User: How does this antibody Fv sit on its target, a PqqD family protein?

Target: MLHRTVPRQAFGFFTEEMDGESVLFRLGRPKAIHLNETAALIWKLSDGTRSVQDLIDFLKAEYPDAQSDVEVDVERAVADLMRVGALLSTEAKSATP

Starting design: VH: DVQLQESGPSLVKPSQTLSLTCSVTGDSIENYKWSWIRKFPGNRLEYMGFVNYNGDAHYNPSLKSRISITRDTSKNQYYLDLNSVTTEDTATYYCANGPGTYWGQGTLVTVSA VL: DIVLTQSPATLSVTPGNSVSLSCRASQSILKLLHWYQQKSHESPRLLIKYATKSVSGIPSRFSGSGSGTDFTLSINSVETEDFGMYFCQQSLSGNRTFGGGTKLEIK

Predicted structure:
């Protein structure tokens, strides 16, 4: 379930501020990925201790006027960053009796 | 309704391991992050650590070499092990979910020779 | 470690008056700050999450403000049931930390 996914930054990706916006680049690659304000916060907070649901809850508090869009925007941003390999998911360990 | 209850010894000798259990009813422990917090004499709170949805644990650096937080989803319980205790570990120990909306009643553990 | 400094350490108030409790972080924690109340012989109770957001079941006289490094818990028209300890807690880092607490007592 995506909301229980715990994203974490992959090794080899870094951010820089350019003209007030965040740009994500991969070590050894020339092309950068543009991050809007929401995606930049998601990247910054994806340290392996927060689930997607935790990110949604925080961003709903941060952007109260846009709450109806936050869940979709977070899901999209996490999925996009995972697709390019910038975020990795941490799988839950299951114990079955 | 989610309810949490701590269980374990109330008296532990120095150098021993303090082992506590948090029993959860009303929901699956897989649905939350779970933490241990302790309150020292003098009303100071210390966040000890938590176990995440995926079973990974994160610990207070001051305790890192001595602490283990684990869970057993089949029993709907999670655990605190604190090794090599001293009298400075005397405190009331609480289990709580990650957001802090559900707390156990707390259990006083005294470390004394 | 992120240090949270609460002030004052003790706050004496006559019921019916309003008070503000301060929490200052050693570095920016955005709005990842939460307020707890702990009365004598009770477990902590979450009052405010994410610096400003109300919690279901908490009286509306409790409110929070701030962002970054400076945070305030306000209690409008303090009631006798409000006396006890108040703690702030940050959740920015994996090593979550509490402030030292403010004791709210009757004047």
């Amino acid at each position: 379930m995506l909301h229980r996914t715990v994203p974490r930054q992959a090794f080899g990706f870094f951010t820089e501020e350019m003209d007030g916006e965040s740009v994500l680049f991969r070590l050894g690659r020339p092309k950068a990925i543009h991050l809007n304000e929401t995606a930049a916060l998601i990247w910054k907070l994806s340290d392996g201790t927060r689930s997607v649901q935790d990110l949604i809850d925080f961003l709903k508090a941060e952007y109260p006027d846009a709450q109806s869009d936050v869940e979709v925007d977070v899901e999209r941003a996490v999925a996009d960053l995972m697709r390019v390999g910038a975020l990795l998911s941490t799988e839950a360990k299951s114990a079955t009796p | 309704d989610v309810q949490l209850q701590e269980s374990g010894p109330s008296l532990v000798k120095p150098s021993q391991t303090l082992s506590l259990t948090c029993s959860v009813t009303g929901d699956s422990i897989e649905n939350y992050k779970w933490s241990w917090i302790r309150k020292f004499p003098g009303n100071r709170l210390e966040y000890m650590g938590f176990v995440n949805y995926n079973g990974d644990a994160h610990y207070n650096p001051s305790l890192k070499s001595r602490i283990s937080i684990t869970r057993d989803t089949s029993k709907n319980q999670y655990y605190l092990d604190l090794n090599s205790v001293t009298t400075e570990d005397t405190a009331t120990y609480y289990c709580a979910n990650g957001p802090g909306t559900y707390w156990g009643q707390g259990t006083l553990v005294t470390v004394s020779a | 470690d992120i240090v949270l400094t609460q002030s004052p350490a003790t706050l004496s108030v006559t019921p019916g008056n309003s008070v503000s409790l301060s929490c200052r972080a050693s570095q920016s924690i955005l709005k990842l700050l939460h307020w707890y109340q702990q009365k004598s012989h009770e477990s902590p109770r979450l009052l405010i999450k994410y610096a400003t957001k109300s919690v279901s079941g908490i009286p509306s006289r409790f409110s929070g403000s701030g962002s970054g490094t400076d945070f305030t818990l306000s209690i409008n028209s303090v009631e006798t049931e409000d006396f006890g300890m108040y703690f702030c807690q940050q959740s920015l880092s994996g090593n979550r930390t509490f402030g030292g607490g403010t004791k709210l007592e009757i004047k």

Expert: All structures and binding effects here are computed, not measured. Numbering runs sequentially along each chain.

Light Leu30, Leu32, Tyr50 and Lys53 cover a helical target patch comprising Asp57, Phe58 and Ala61. The backbones of light Ser91 and Leu92 hydrogen-bond to target Arg50, with the like-charged light Arg96 nearby. Heavy Phe50 and His58 rest on target Thr49, and heavy Tyr53 on target Ser51. Heavy Lys33 bonds to the target's Thr49 backbone and forms a salt bridge with its Asp54, while heavy Asn31 hydrogen-bonds to target Arg4.

User: Does light Y50M impair binding?

Expert: Yes, predicted binding is severely impaired. Light Tyr50, in CDR-L2, lies across target Asp57, Phe58 and Ala61, whereas methionine yields no reliable pose. A flexible chain may be a poor substitute for a flat ring. The starting design remains the running best.

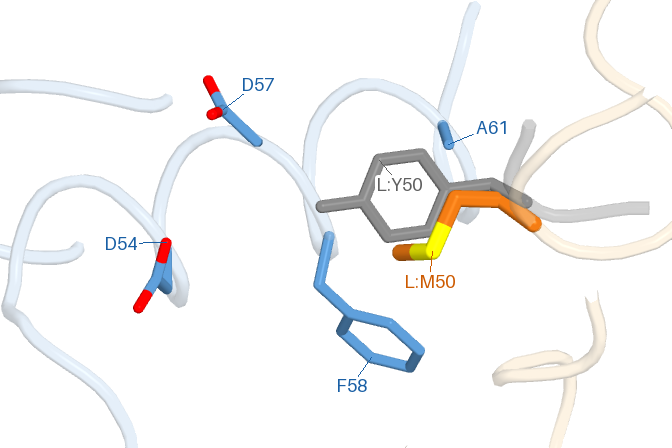
Light Y50M by target Asp57, Phe58 and Ala61, with the old side chain gray, the new one orange and target residues blue. These views use one predicted model apiece and draw its polar contacts as dashes; only those that persist from model to model count as bonds in the text.

User: How's binding affected by heavy D56N?

Expert: It isn't, really, in the prediction. Heavy Asp56 grazes target Thr90; asparagine hydrogen-bonds to the target backbone at Glu91 and Lys93. These added contacts bring no clear benefit, and the replacement is dropped.

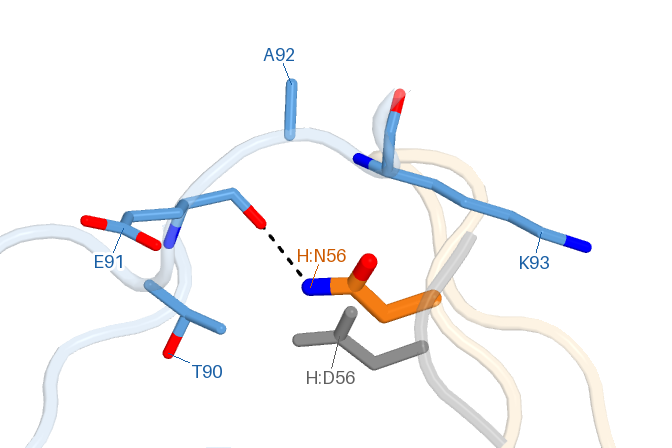
Heavy D56N beside target Thr90, Glu91 and Lys93.

User: Does heavy N31Q + heavy Y53F + light L32K give better affinity than the running best has?

Expert: No, far poorer predicted affinity. The original residues touch target Arg4, Ser51 and Phe58 respectively, and the variant cannot be placed confidently. A charged lysine against target Phe58 could be costly, but this step doesn't isolate it.

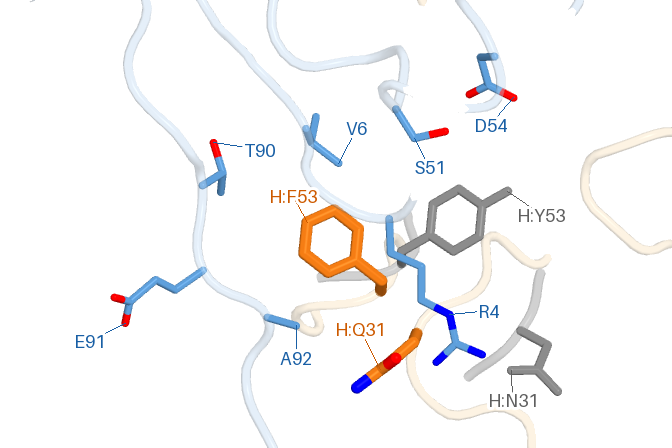
Heavy N31Q + Y53F, overlaid on the earlier pose, near target Arg4 and Ser51.

User: Does light Y50R make this a better binder?

Expert: No, a much worse one is predicted, with no dependable pose. Arginine might seem suited to target Asp57, but like methionine it gives up the ring against target Phe58 and Ala61, which appears to matter more.

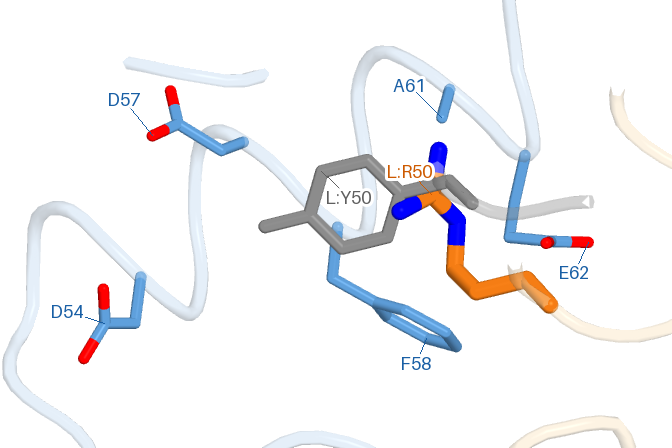
Light Y50R facing target Asp57, Phe58 and Ala61.

User: Does heavy Y53T impair binding?

Expert: No, it improves predicted binding and becomes the running best. In CDR-H2, tyrosine rests on target Ser51; threonine instead lies against target Arg4 and hydrogen-bonds to its backbone.

Heavy Glu30 gains a salt bridge to target Arg4, heavy Asn52 a bond to the target's Thr49 backbone, and heavy Asn54 contact with target Val6. Heavy Asn31 loses its hydrogen bond and heavy Phe50 its packing. The smaller side chain seems to let the loop settle differently.

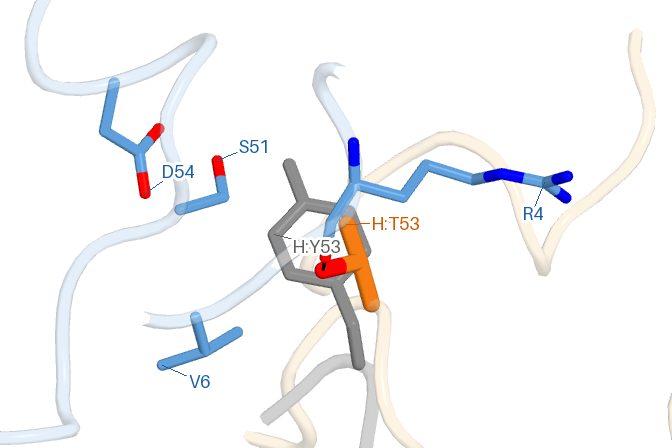
Heavy Y53T with target Arg4, Val6 and Ser51.

User: How's binding affected by heavy T53W + light Y50V?

Expert: Very negatively, as modelled, and no trustworthy pose emerges. The step removes both the threonine bonded to target Arg4 and the ring covering the target helix, so either replacement could be responsible.

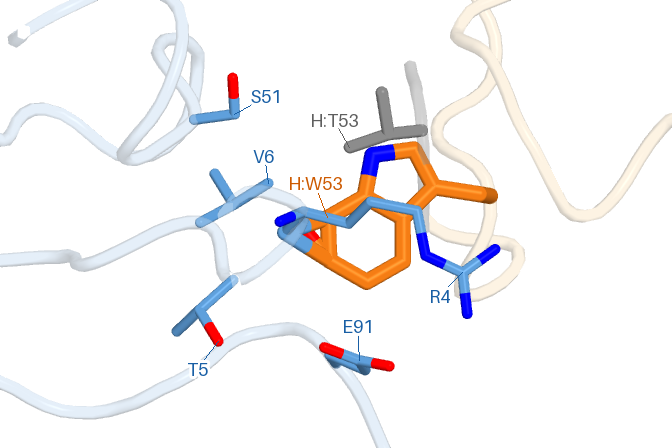
Heavy T53W near target Arg4, Val6 and Ser51.

User: Does heavy N31W + N52Y give better affinity than the running best has?

Expert: No, computed affinity is far poorer. Heavy Asn31 now only brushes target Arg4, while heavy Asn52 bonds to the target's Thr49 backbone. Two bulky rings may crowd this region, though the variant's placement is too uncertain to tell.

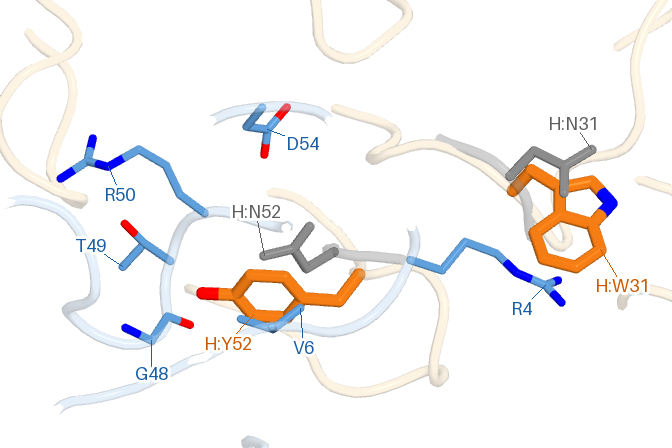
Heavy N31W + N52Y, overlaid on the earlier pose, near target Arg4 and Thr49.

User: Does light L92F make this a better binder?

Expert: No, it's predicted to be about the same, so leucine stays. Phenylalanine adds contact with target Leu45 and keeps the bond to target Arg50. That bond comes from the CDR-L3 backbone, which may explain the tolerance.

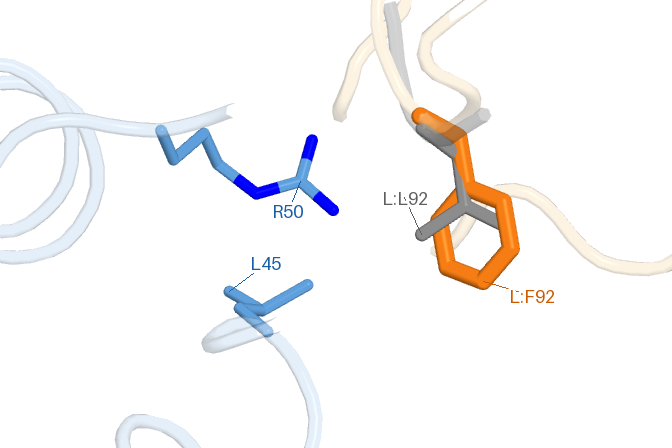
Light L92F beside target Leu45 and Arg50.

User: Does heavy N54S + heavy G55W + light S91G impair binding?

Expert: Yes, modelled binding suffers greatly, with no reliable pose. Beforehand, heavy Asn54 touches target Val6 and bonds to the target's Thr90 backbone, heavy Gly55 skims target Ala92, and light Ser91 bonds to target Arg50. Removing one glycine and introducing another could disturb both loops.

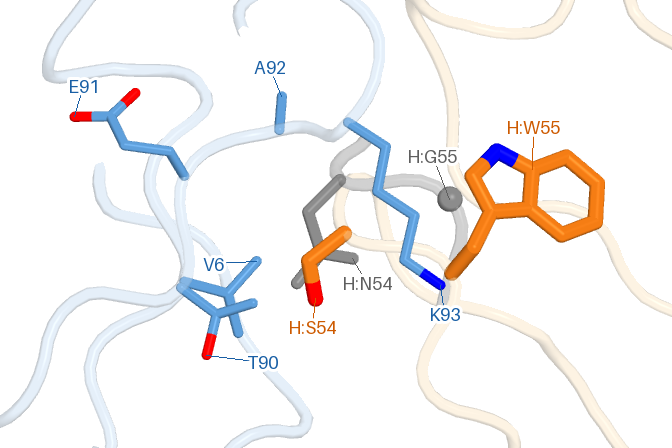
Heavy N54S + G55W near target Val6, Thr90 and Ala92.

User: How's binding affected by light L30N + G94P + R96L?

Expert: Negatively, by prediction. Light Leu30 leans on target Phe58, whereas asparagine scarcely reaches target Leu41. Light Pro94 packs against target Thr49, but heavy His58 loses its contact there. Light Leu96 removes a like charge near target Arg50 without making a steady contact. The lost packing may outweigh any electrostatic relief.

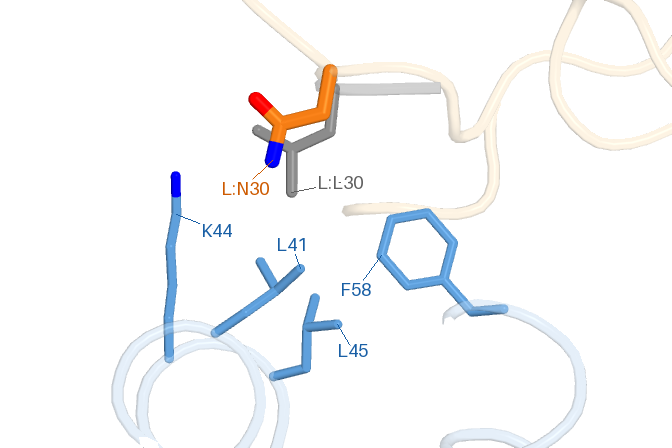
Light L30N with target Leu41, Leu45 and Phe58.

User: Does light L32F + Y50F + K53H give better affinity than the running best has?

Expert: Yes, better predicted affinity, and all three carry forward. Light Leu32 touches only target Phe58, while phenylalanine also reaches target Leu45 and Arg50. Light Phe50 keeps tyrosine's helix contacts without the hydroxyl, and light His53 still meets target Ala61. Fuller packing by light Phe32 is a plausible cause, but it isn't tested alone.

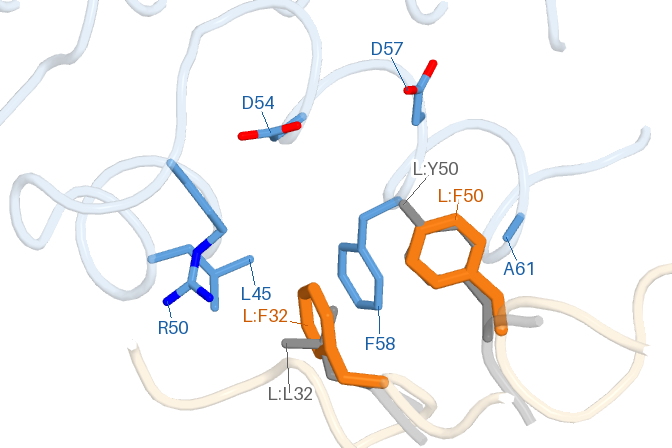
Light L32F + Y50F against target Leu45, Arg50, Phe58 and Ala61.

User: Does heavy H58N make this a better binder?

Expert: No, its expected binding is essentially unchanged, and histidine stays. Heavy His58 rests on target Thr49, which the smaller asparagine hardly touches, suggesting that this packing contributes little.

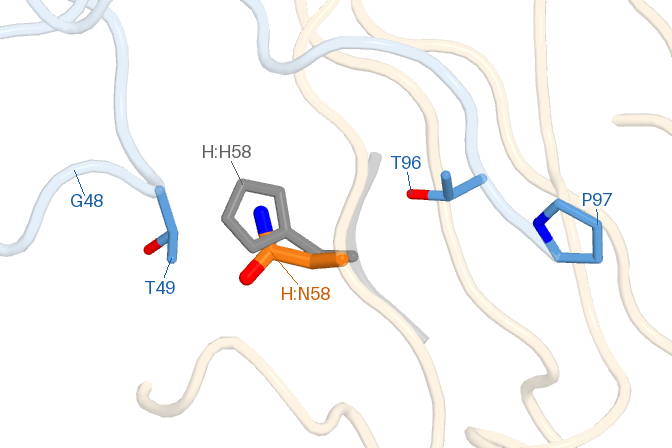
Heavy H58N beside target Gly48 and Thr49.

User: Does heavy E30I + T53E impair binding?

Expert: No, it improves predicted binding, giving a new running best. Heavy Glu30 lies against target Arg4, which isoleucine only grazes. Heavy Glu53 keeps threonine's packing on that arginine but trades the backbone bond for a hydrogen bond to target Ser51.

The gain comes although heavy Glu53 nears the like-charged target Asp54 and heavy Lys33 loses its bond to target Thr49. The acidic group may be better placed at its new position, but neither replacement can take sole credit.

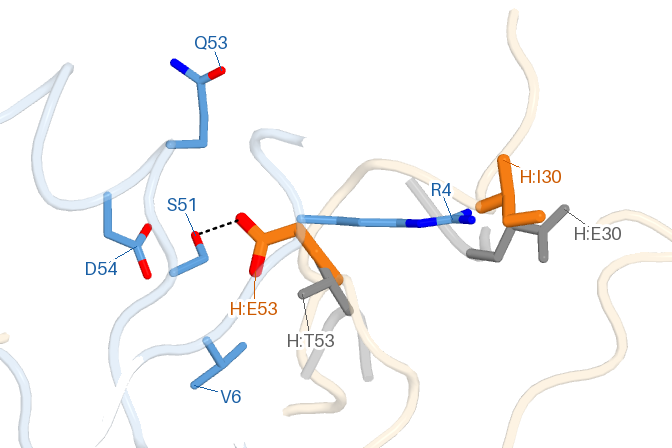
Heavy E30I + T53E near target Arg4, Ser51 and Asp54.

User: How's binding affected by light S91Y?

Expert: Very negatively, in the prediction. The backbone bond to target Arg50 survives, but light Phe32 loses contact with that arginine and light Phe50 with target Asp57. New heavy-chain contacts with target Gly48, Thr49 and Ala92 don't compensate. Tyrosine's bulk may displace the light chain's other rings.

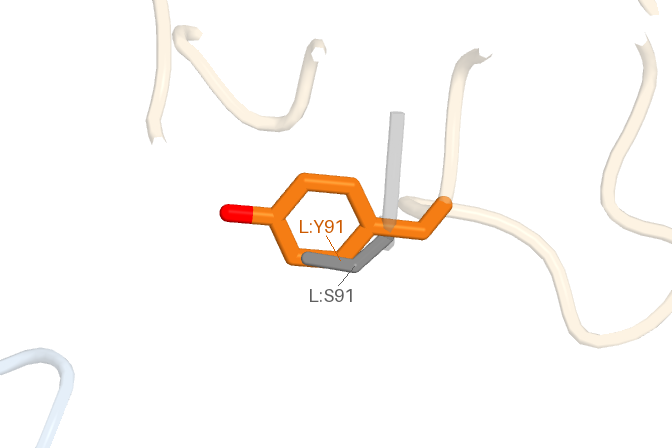
Light S91Y, with no target residue close enough to draw.

User: Does heavy N54H + light K31V + light H53W give better affinity than the running best has?

Expert: No, far poorer computed affinity, without a convincing pose. Heavy Asn54 engages target Val6 and Thr90, while light Lys31 and His53 now merely skim the target's helical patch. Losing the asparagine or accommodating tryptophan could each be the problem.

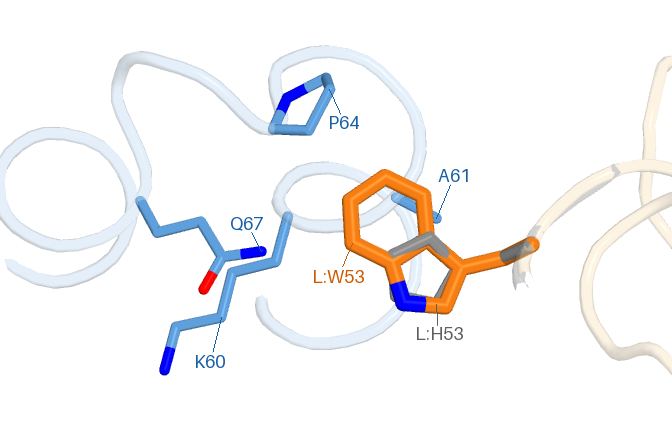
Light H53W, overlaid on the earlier pose, near target Ala61 and Gln67.

User: Does heavy D56I + heavy H58R + light F50Y make this a better binder?

Expert: No, a much worse one, as modelled. At heavy position 56, packing moves from target Lys93 to target Thr90, Glu91 and Ala92. Heavy Arg58 bonds to the target's Gly48 backbone instead of resting on its Thr49, and light Tyr50 keeps the helix contacts.

Elsewhere, heavy Asn52 and light Ser91 lose their hydrogen bonds, and heavy Asn54 leaves target Val6. The new contacts may pull the interface out of register.

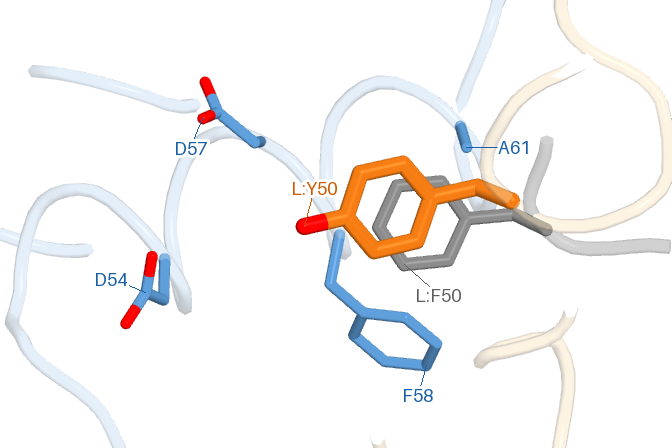
Light F50Y facing target Asp57, Phe58 and Ala61.

User: Does heavy N52S + G55N impair binding?

Expert: Yes, predicted binding is impaired. The shorter serine loses heavy Asn52's bond to the target's Thr49 backbone. Where glycine skims target Ala92, heavy Asn55 meets target Lys93 and bonds to its backbone. As with heavy D56N, extra bonds to that stretch seem to offer little.

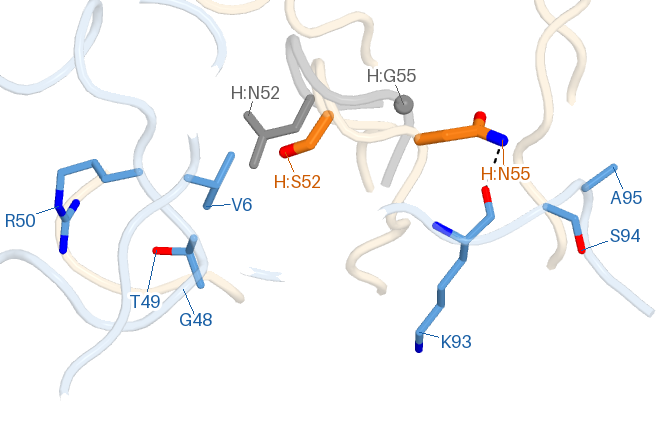
Heavy N52S + G55N near target Thr49 and Lys93.

User: Which design is best overall?

Expert: The one carrying heavy E30I + Y53E and light L32F + Y50F + K53H. It has a confidently modelled interface and is predicted to bind far better than the start.

Final design: VH: DVQLQESGPSLVKPSQTLSLTCSVTGDSIINYKWSWIRKFPGNRLEYMGFVNENGDAHYNPSLKSRISITRDTSKNQYYLDLNSVTTEDTATYYCANGPGTYWGQGTLVTVSA VL: DIVLTQSPATLSVTPGNSVSLSCRASQSILKFLHWYQQKSHESPRLLIKFATHSVSGIPSRFSGSGSGTDFTLSINSVETEDFGMYFCQQSLSGNRTFGGGTKLEIK

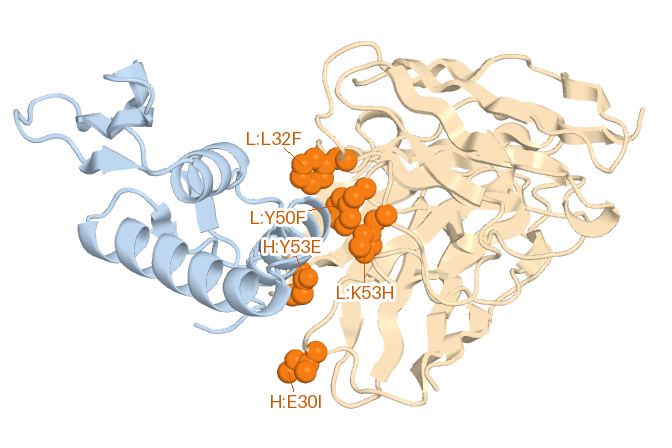
The final complex, with the target pale blue, the binder pale orange and side chains that differ from the start as orange spheres.

User: What does this target want from a binder?

Expert: The predictions favor aromatic rings around target Phe58: light Phe50 along the helix, and light Phe32 reaching target Leu45 and Arg50. That arginine also takes backbone bonds from light position 91, where serine is favored over bulky tyrosine, and position 92, which accepts leucine or phenylalanine.

On the heavy chain, they favor polar contacts: Lys33 paired with target Asp54, Asn52 and Asn54 bonding to the target backbone at Thr49 and Thr90, and threonine or glutamate at position 53 against target Arg4, the glutamate tested only alongside heavy Ile30. Heavy positions 56 and 58 each tolerate asparagine.

They disfavor methionine or arginine at light position 50 and, on evidence from combined replacements only, polar residues at light positions 30 and 32 or large rings at heavy positions 52 to 55. Extra bonds to target Glu91 and Lys93 don't appear worth trading for the central contacts.